# A nanobody against a lysozyme 1-like protein

The binder covers a surface of helices and loops, including the C-terminal end, on a lysozyme 1-like protein from Deuterostomia. All structures and binding effects here come from evaluating computer models of the interface, not from measurement.

Target: MMKTTVWFVAVLFACVLHESSSTAYEDCVDCICQVESNCRVPRPLCHRDGGSDSCGPYQIKYAYWLDARLRGGNLRGDWRTCARSPRCSRRAVRGYMDRYATRRRLGRQPTCEDWARIHNGGPNGYRRASTLAYWRRVQNCL

Starting nanobody: QVQLVESGGGLVQPGRSLRLSCAASGYSVSSYSMAWYRQAPGKQRELVASILRAGNTKYADSVKGRFTISRDNGKNTVYLQMNSLKPEDTAVYYCNVRFYDYWGQGTQVTVSS

Predicted complex (target, then binder):
């Protein structure tokens, strides 16, 4: 009797957590684009940032885009074409987070803080003090 | 085609209440963050309230405790309940898909003695 009840509760809990992560992720990514560009395609498309170009509504660098491709997302065309496209650049963000914002690397489920700080500071951005100001801007958008 | 249609505006005395509605078509209001903005004559459009996909709400300081944003997914409609209205709340109120360039036509709210 007790074992059957435990099984049903565990299954329901897992389903709820999965759905919450999905909506929390999408709200977070909207705020990342807001912080980067007001969710607009910039003119000019790219800005010099730390010795390389960041392009499009999500201000994606070439290395970021390349890492996103290695985990698979349907990233069509070249880097700048993908970065200009809101749809393609969101797939690139998803691919980057699938690579670096993982339960294995973080030791827990990722949060918007993790996604924002990784977007700003790269694979280890979630633990770098230099990404906290960026996170506060994203957090203020939520 | 995405459409947002605001309604419920009007002329009311200070201290009264109004409920604005934003009926959406061409998309689901649960799939995006939604917002109410307002614009008084000669002023910039300002954010009044927003509701995230996850349901979190946010308000301008000038309306906190008086206004409430809500969403009815079954009716595909977003609401703004406006209580304790003041003359400074007089504006055209716009519904918006937050972070996107999709706006309603606006509804006039006038608060005057």
């Amino acid at each position: 009797m007790m074992k059957t009840t435990v099984w049903f509760v565990a299954v329901l809990f897992a389903c709820v957590l999965h759905e919450s992560s999905s909506t929390a992720y999408e709200d977070c990514v909207d705020c990342i684009c807001q912080v980067e560009s007001n969710c607009r395609v910039p003119r000019p498309l790219c800005h010099r940032d730390g010795g390389s170009d960041s392009c499009g509504p999500y201000q994606i660098k070439y290395a970021y885009w390349l890492d996103a491709r290695l985990r698979g997302g349907n990233l069509r065309g070249d880097w700048r074409t993908c970065a200009r496209s809101p749809r393609c650049s969101r797939r690139a963000v998803r691919g980057y987070m699938d690579r670096y914002a993982t339960r294995r690397r973080l030791g827990r489920q990722p949060t918007c803080e993790d996604w924002a700080r990784i977007h700003n500071g790269g694979p280890n951005g979630y633990r770098r003090a230099s990404t906290l100001a960026y996170w506060r801007r994203v957090q203020n958008c939520l | 085609q995405v459409q947002l249609v605001e309604s419920g505006g009007g002329l009311v005395q200070p201290g009264r209440s109004l409920r604005l509605s934003c009926a959406a078509s061409g998309y689901s209001v649960s799939s995006y963050s939604m917002a109410w903005y307002r614009q008084a004559p000669g002023k910039q459009r300002e954010l009044v309230a927003s509701i995230l996909r996850a349901g979190n709400t946010k308000y301008a300081d000038s309306v906190k405790g008086r206004f409430t944003i809500s969403r009815d997914n079954g009716k595909n409609t977003v609401y703004l309940q406006m209580n304790s209205l003041k003359p400074e709340d007089t504006a055209v109120y716009y519904c918006n898909v937050r972070f996107y360039d999709y706006w309603g036509q606006g509804t006039q709210v006038t608060v005057s003695s």

Numbering runs sequentially along each chain, without an antibody numbering scheme. Each candidate is built on, and compared with, the best design so far, called the incumbent. Replacements are always in the binder.

## The CDR2 and CDR3 contacts

Problem: What does Ala54 to Thr, in CDR2, do?

Solution: The predicted effect is positive. Ala54 offers only a backbone hydrogen bond to the target's Asp27. Threonine keeps it, adds a second bond to Asp27, and packs against the target's Thr23 and Ala24. Its hydroxyl and methyl groups seem to suit this helix. The candidate becomes the incumbent.

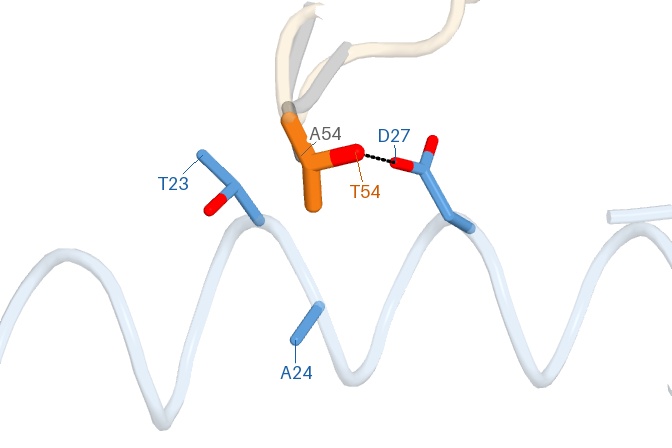
Ala54 to Thr beside Thr23, Ala24 and Asp27, with the old side chain gray, the new one orange and target residues blue. These views use one predicted model apiece and draw its polar contacts as dashes; some don't hold up in repeat predictions, and the text doesn't count them.

Problem: How does Arg98 to Phe, in CDR3, fare?

Solution: It is predicted to be strongly deleterious. Arginine's hydrogen bond to the target's Cys141 backbone gives way to packing on Asp30 and Cys39, and the binder shifts. Its Ser33 switches from Asp27 to Asp30 and its Leu52 gains Cys31, but its Arg53 loses Thr23 and a bond to the Glu26 backbone. In this setting, the losses apparently outweigh the gains.

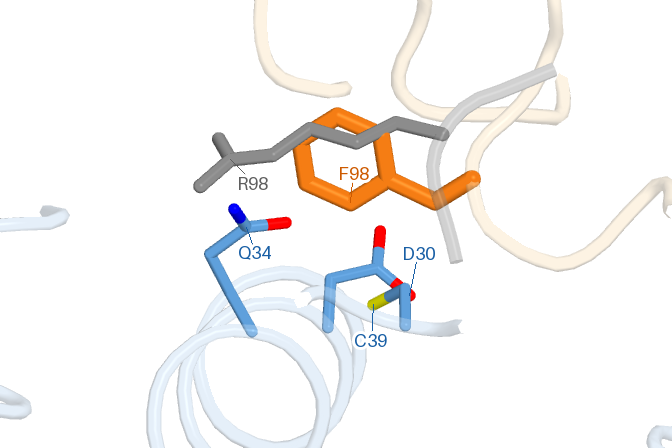
Arg98 to Phe, with the target's Asp30, Gln34 and Cys39.

Problem: What follows from Thr54 to Asp and Asn56 to Ala in CDR2, with Arg98 to Trp and Tyr100 to Arg in CDR3?

Solution: The set is predicted to destabilize the complex greatly, and no reliable pose emerges. Asn56 and Tyr100 only grazed the target. Aspartate beside the target's Asp27 may be repelled, but no replacement is isolated.

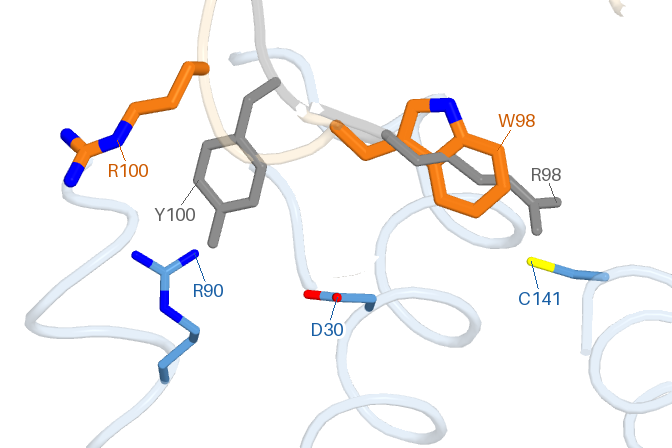
Arg98 to Trp and Tyr100 to Arg, with the target's Asp30, Arg90 and Cys141.

Problem: What about Phe99 to Leu alone, in CDR3?

Solution: The predicted effect is strongly negative. Phenylalanine rests on the target's Asp30, Cys31, Gln34, Cys39 and Cys141, whereas the leucine candidate cannot be placed with confidence. With its present neighbours, the smaller side chain may leave this patch underfilled.

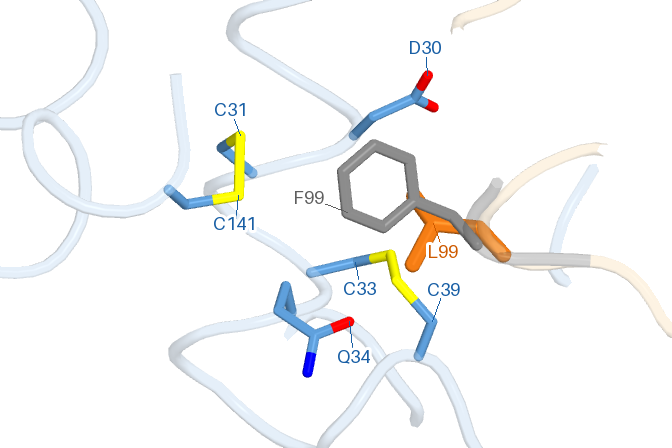
Phe99 to Leu, with target residues including Cys31, Gln34, Cys39 and Cys141.

## CDR2 and the acidic helix

Problem: How does Arg53 to Leu, in CDR2, compare?

Solution: It is predicted to be highly deleterious. Leucine still touches the target's Thr23 and Asp27 and keeps the backbone bond to Asp27. Gone are the salt bridges to Asp27 and Asp30 and the contacts with Glu26, which suggests that this acidic surface needs a positive partner.

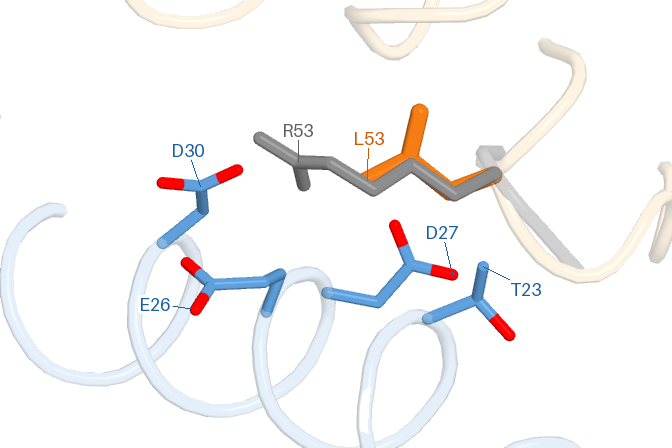
Arg53 to Leu, with the target's Thr23, Glu26, Asp27 and Asp30.

Problem: What comes of Leu52 to Arg, Arg53 to Tyr, Thr54 to Arg and Arg98 to Phe?

Solution: A large negative effect is predicted, with no dependable pose. Leu52, which packed on the target's Asp27 and Leu142, is lost along with Arg53. Flanking arginines do not appear to compensate, though the four effects cannot be separated.

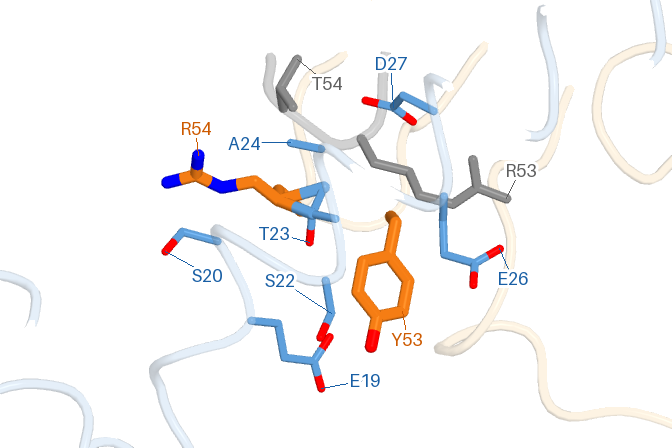
Arg53 to Tyr and Thr54 to Arg, with target residues including Thr23, Glu26 and Asp27.

Problem: What happens with Ser33 to Thr in CDR1, plus Arg53 to Asn, Thr54 to Ile and Asn56 to Val?

Solution: Together they are predicted to destabilize the complex severely, leaving the pose uncertain. The binder's Ser33, Arg53 and Thr54 all hydrogen-bonded to Asp27, so disturbing them at once plausibly undoes that network.

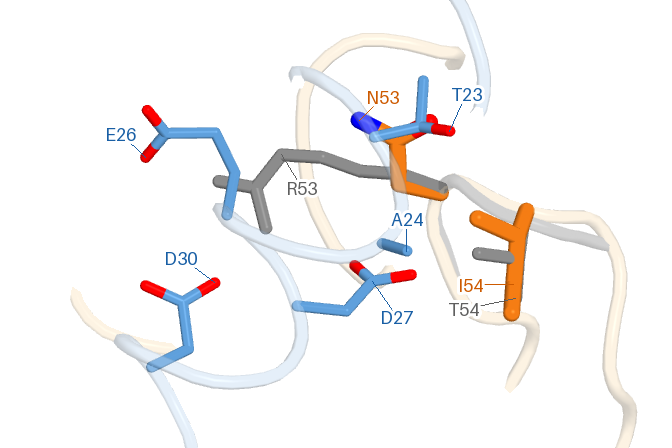
Arg53 to Asn and Thr54 to Ile, with target residues including Thr23, Asp27 and Asp30.

## CDR3 and the cysteine-rich patch

Problem: What results from Ser33 to Ala, Thr54 to Ala, Arg98 to Phe and Phe99 to Leu?

Solution: The combination is predicted to be beneficial, and all four carry forward. The alanines give up side-chain bonds to Asp27, and the binder's Arg53 leaves Thr23. In a shifted pose, Phe98 trades the Cys141 bond for packing on the target's Asp30, Gln34 and Cys39, much of Phe99's former site. Leu99 reaches Cys33, Cys39, Pro57 and Pro86, a largely nonpolar surface.

Each CDR3 replacement was deleterious alone, so the two may depend on each other, although the alanines could also contribute.

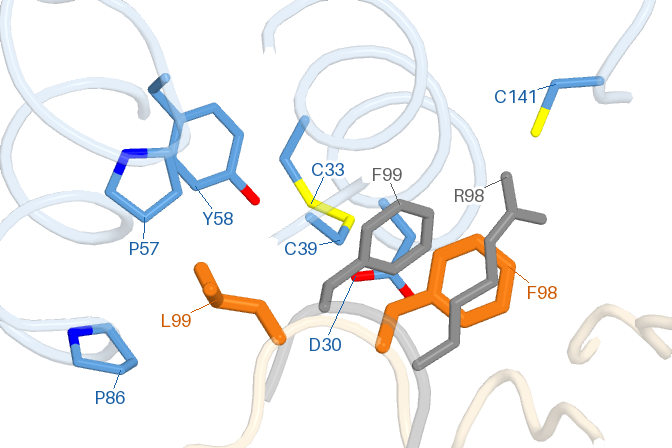
Arg98 to Phe and Phe99 to Leu, with target residues including Asp30, Cys33, Cys39, Pro57 and Pro86.

Problem: What is the effect of Tyr100 to Gly, in CDR3?

Solution: It is predicted to stabilize the complex, giving a new incumbent. Neither residue touches the target consistently, so direct contacts do not explain this. The binder's Arg53 no longer sits near the target's like-charged Arg90; perhaps glycine's flexibility lets the interface settle.

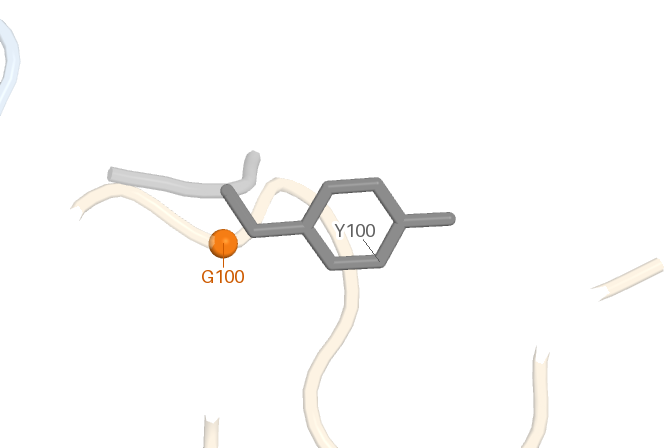
Close-up of Tyr100 to Gly, with no target residue near enough to draw.

Problem: How do Arg53 to Asn, Asn56 to Trp, Phe98 to Lys and Leu99 to Val fare together?

Solution: Their predicted effect is sharply negative, and the model finds no trustworthy pose. In the incumbent, Phe98 packs on Asp30 and Cys39 and bonds through its backbone to the target's Arg90, while Leu99 now also touches Arg40 and Arg90. Changing both while removing Arg53 probably weakens both sides of the interface.

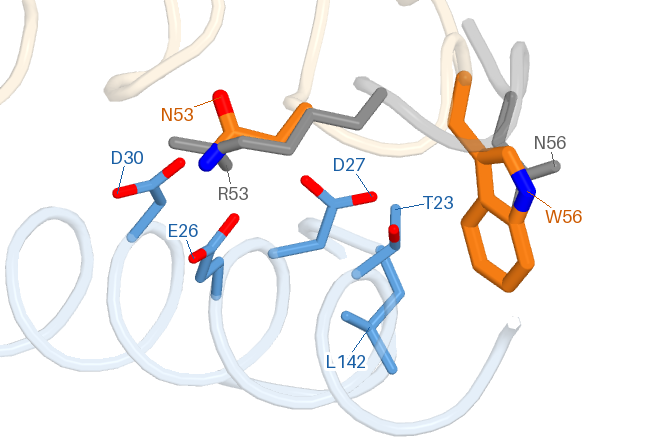
Arg53 to Asn and Asn56 to Trp, with target residues including Asp27, Asp30 and Leu142.

Problem: What about Ala33 to Glu, Arg53 to Phe, Phe98 to Tyr and Leu99 to Phe?

Solution: This set is predicted to be strongly deleterious, with no convincing placement. Ala33 lies just beside the target's Asp27 and Asp30, so glutamate may add repulsion as the salt bridges disappear. The larger CDR3 side chains cannot be judged separately.

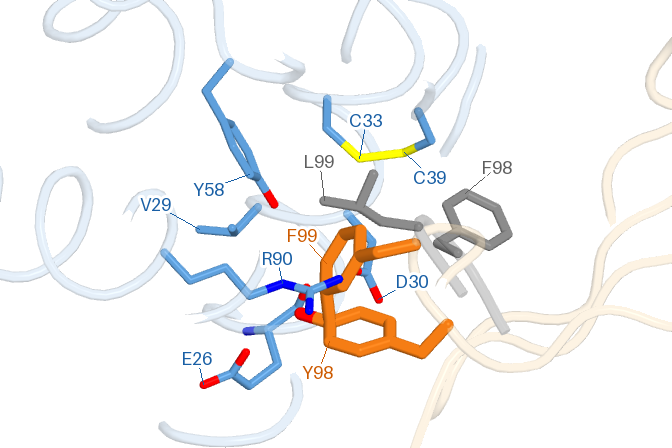
Phe98 to Tyr and Leu99 to Phe, with target residues including Asp30, Cys33, Cys39 and Tyr58.

## Around the target's Asp27 and Asp30

Problem: What does Arg53 to Phe do alone?

Solution: It is predicted to destabilize the complex greatly, and the pose becomes unreliable. An uncharged ring cannot form arginine's salt bridges to Asp27 and Asp30, so this agrees with the leucine result.

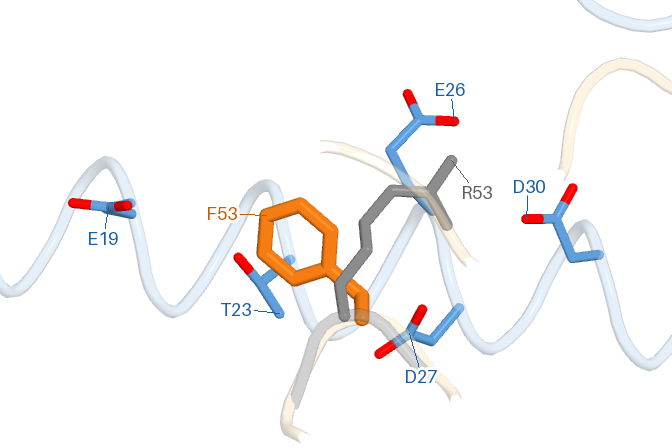
Arg53 to Phe, with target residues including Glu26, Asp27 and Asp30.

Problem: What follows from Ala33 to Lys with Arg53 to His, Ala54 to Tyr and Lys58 to Tyr in CDR2?

Solution: The predicted effect is heavily negative, without a credible pose. Histidine is shorter than arginine and mostly neutral. The candidate also removes Lys58, which packed along the target's Asn140, Cys141 and Leu142 and bonded to the Leu142 backbone. Either loss could matter.

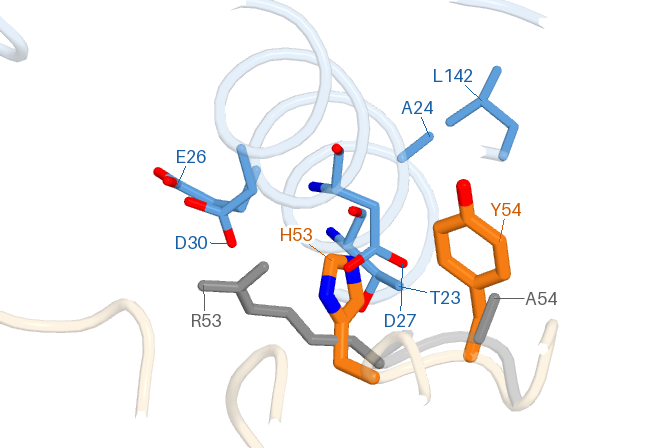
Arg53 to His and Ala54 to Tyr, with target residues including Thr23, Asp27, Asp30 and Leu142.

Problem: How do Arg53 to Pro and Ala54 to Gly fare with Leu99 to Ile and Asp101 to Asn in CDR3?

Solution: They are predicted to be highly deleterious. The binder shifts, and Pro53 touches Glu26 and Asp27 without salt bridges, while Gly54 keeps the backbone bond. Ile99 meets only the target's Tyr58 and Pro86, and the binder's Lys58 loses Cys141. Position 101 moves from grazing Pro86 to packing on Arg40, Ala33 gains a hold on Asp30, and Phe98 gains Gln34, but these apparently fall short.

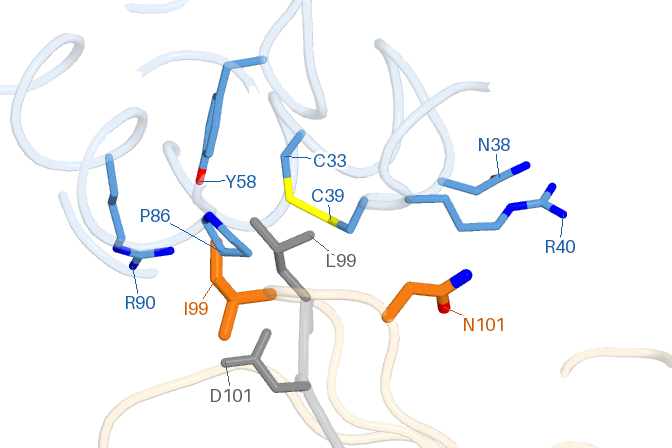
Leu99 to Ile and Asp101 to Asn, with target residues including Arg40, Tyr58 and Pro86.

Problem: What comes of Ala33 to Glu, Ala54 to Ile, Phe98 to Leu and Asp101 to Glu?

Solution: Severe destabilization is predicted, with no well-defined pose even though Arg53 remains. Glutamate near the target's aspartates and the loss of the ring over Asp30 and Cys39 are both plausible causes.

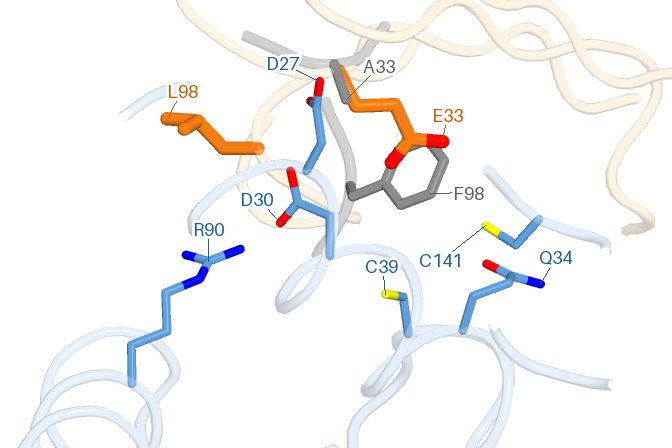
Ala33 to Glu and Phe98 to Leu, with target residues including Asp27, Asp30 and Cys39.

## The whole interface

The best design carries Ser33 to Ala, Arg98 to Phe, Phe99 to Leu and Tyr100 to Gly, with position 54 back at alanine. It has a confidently modelled interface and is predicted to be strongly stabilizing relative to the start.

Final nanobody: QVQLVESGGGLVQPGRSLRLSCAASGYSVSSYAMAWYRQAPGKQRELVASILRAGNTKYADSVKGRFTISRDNGKNTVYLQMNSLKPEDTAVYYCNVFLGDYWGQGTQVTVSS

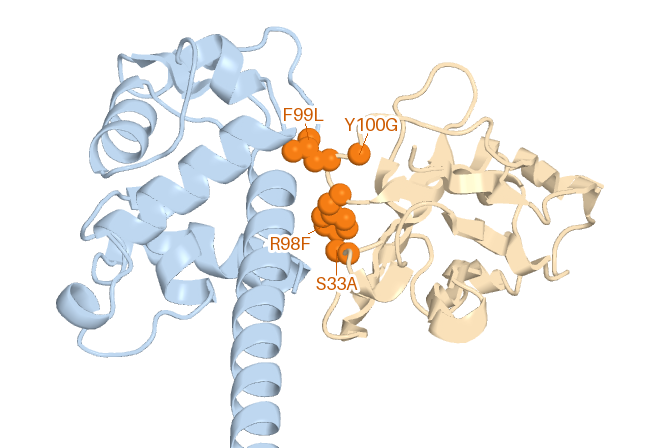
The final complex, with the target pale blue, the binder pale orange and side chains that differ from the start as orange spheres.

Most clearly, the predictions favor arginine at binder position 53, paired with the target's Asp27 and Asp30. Around it they favor small residues at 33 and 54, with Leu52 against Asp27, Cys31 and Leu142, and Lys58 along the target's C-terminus, though these last two were never varied alone. In CDR3 they favor Phe98 over Asp30 and Cys39 together with Leu99 among the cysteines and prolines, followed by glycine at 100.

They disfavor uncharged replacements at 53 and introducing either Phe98 or Leu99 alone. More tentatively, since the evidence comes from combinations, they disfavor acidic or bulky side chains at 33 and 54.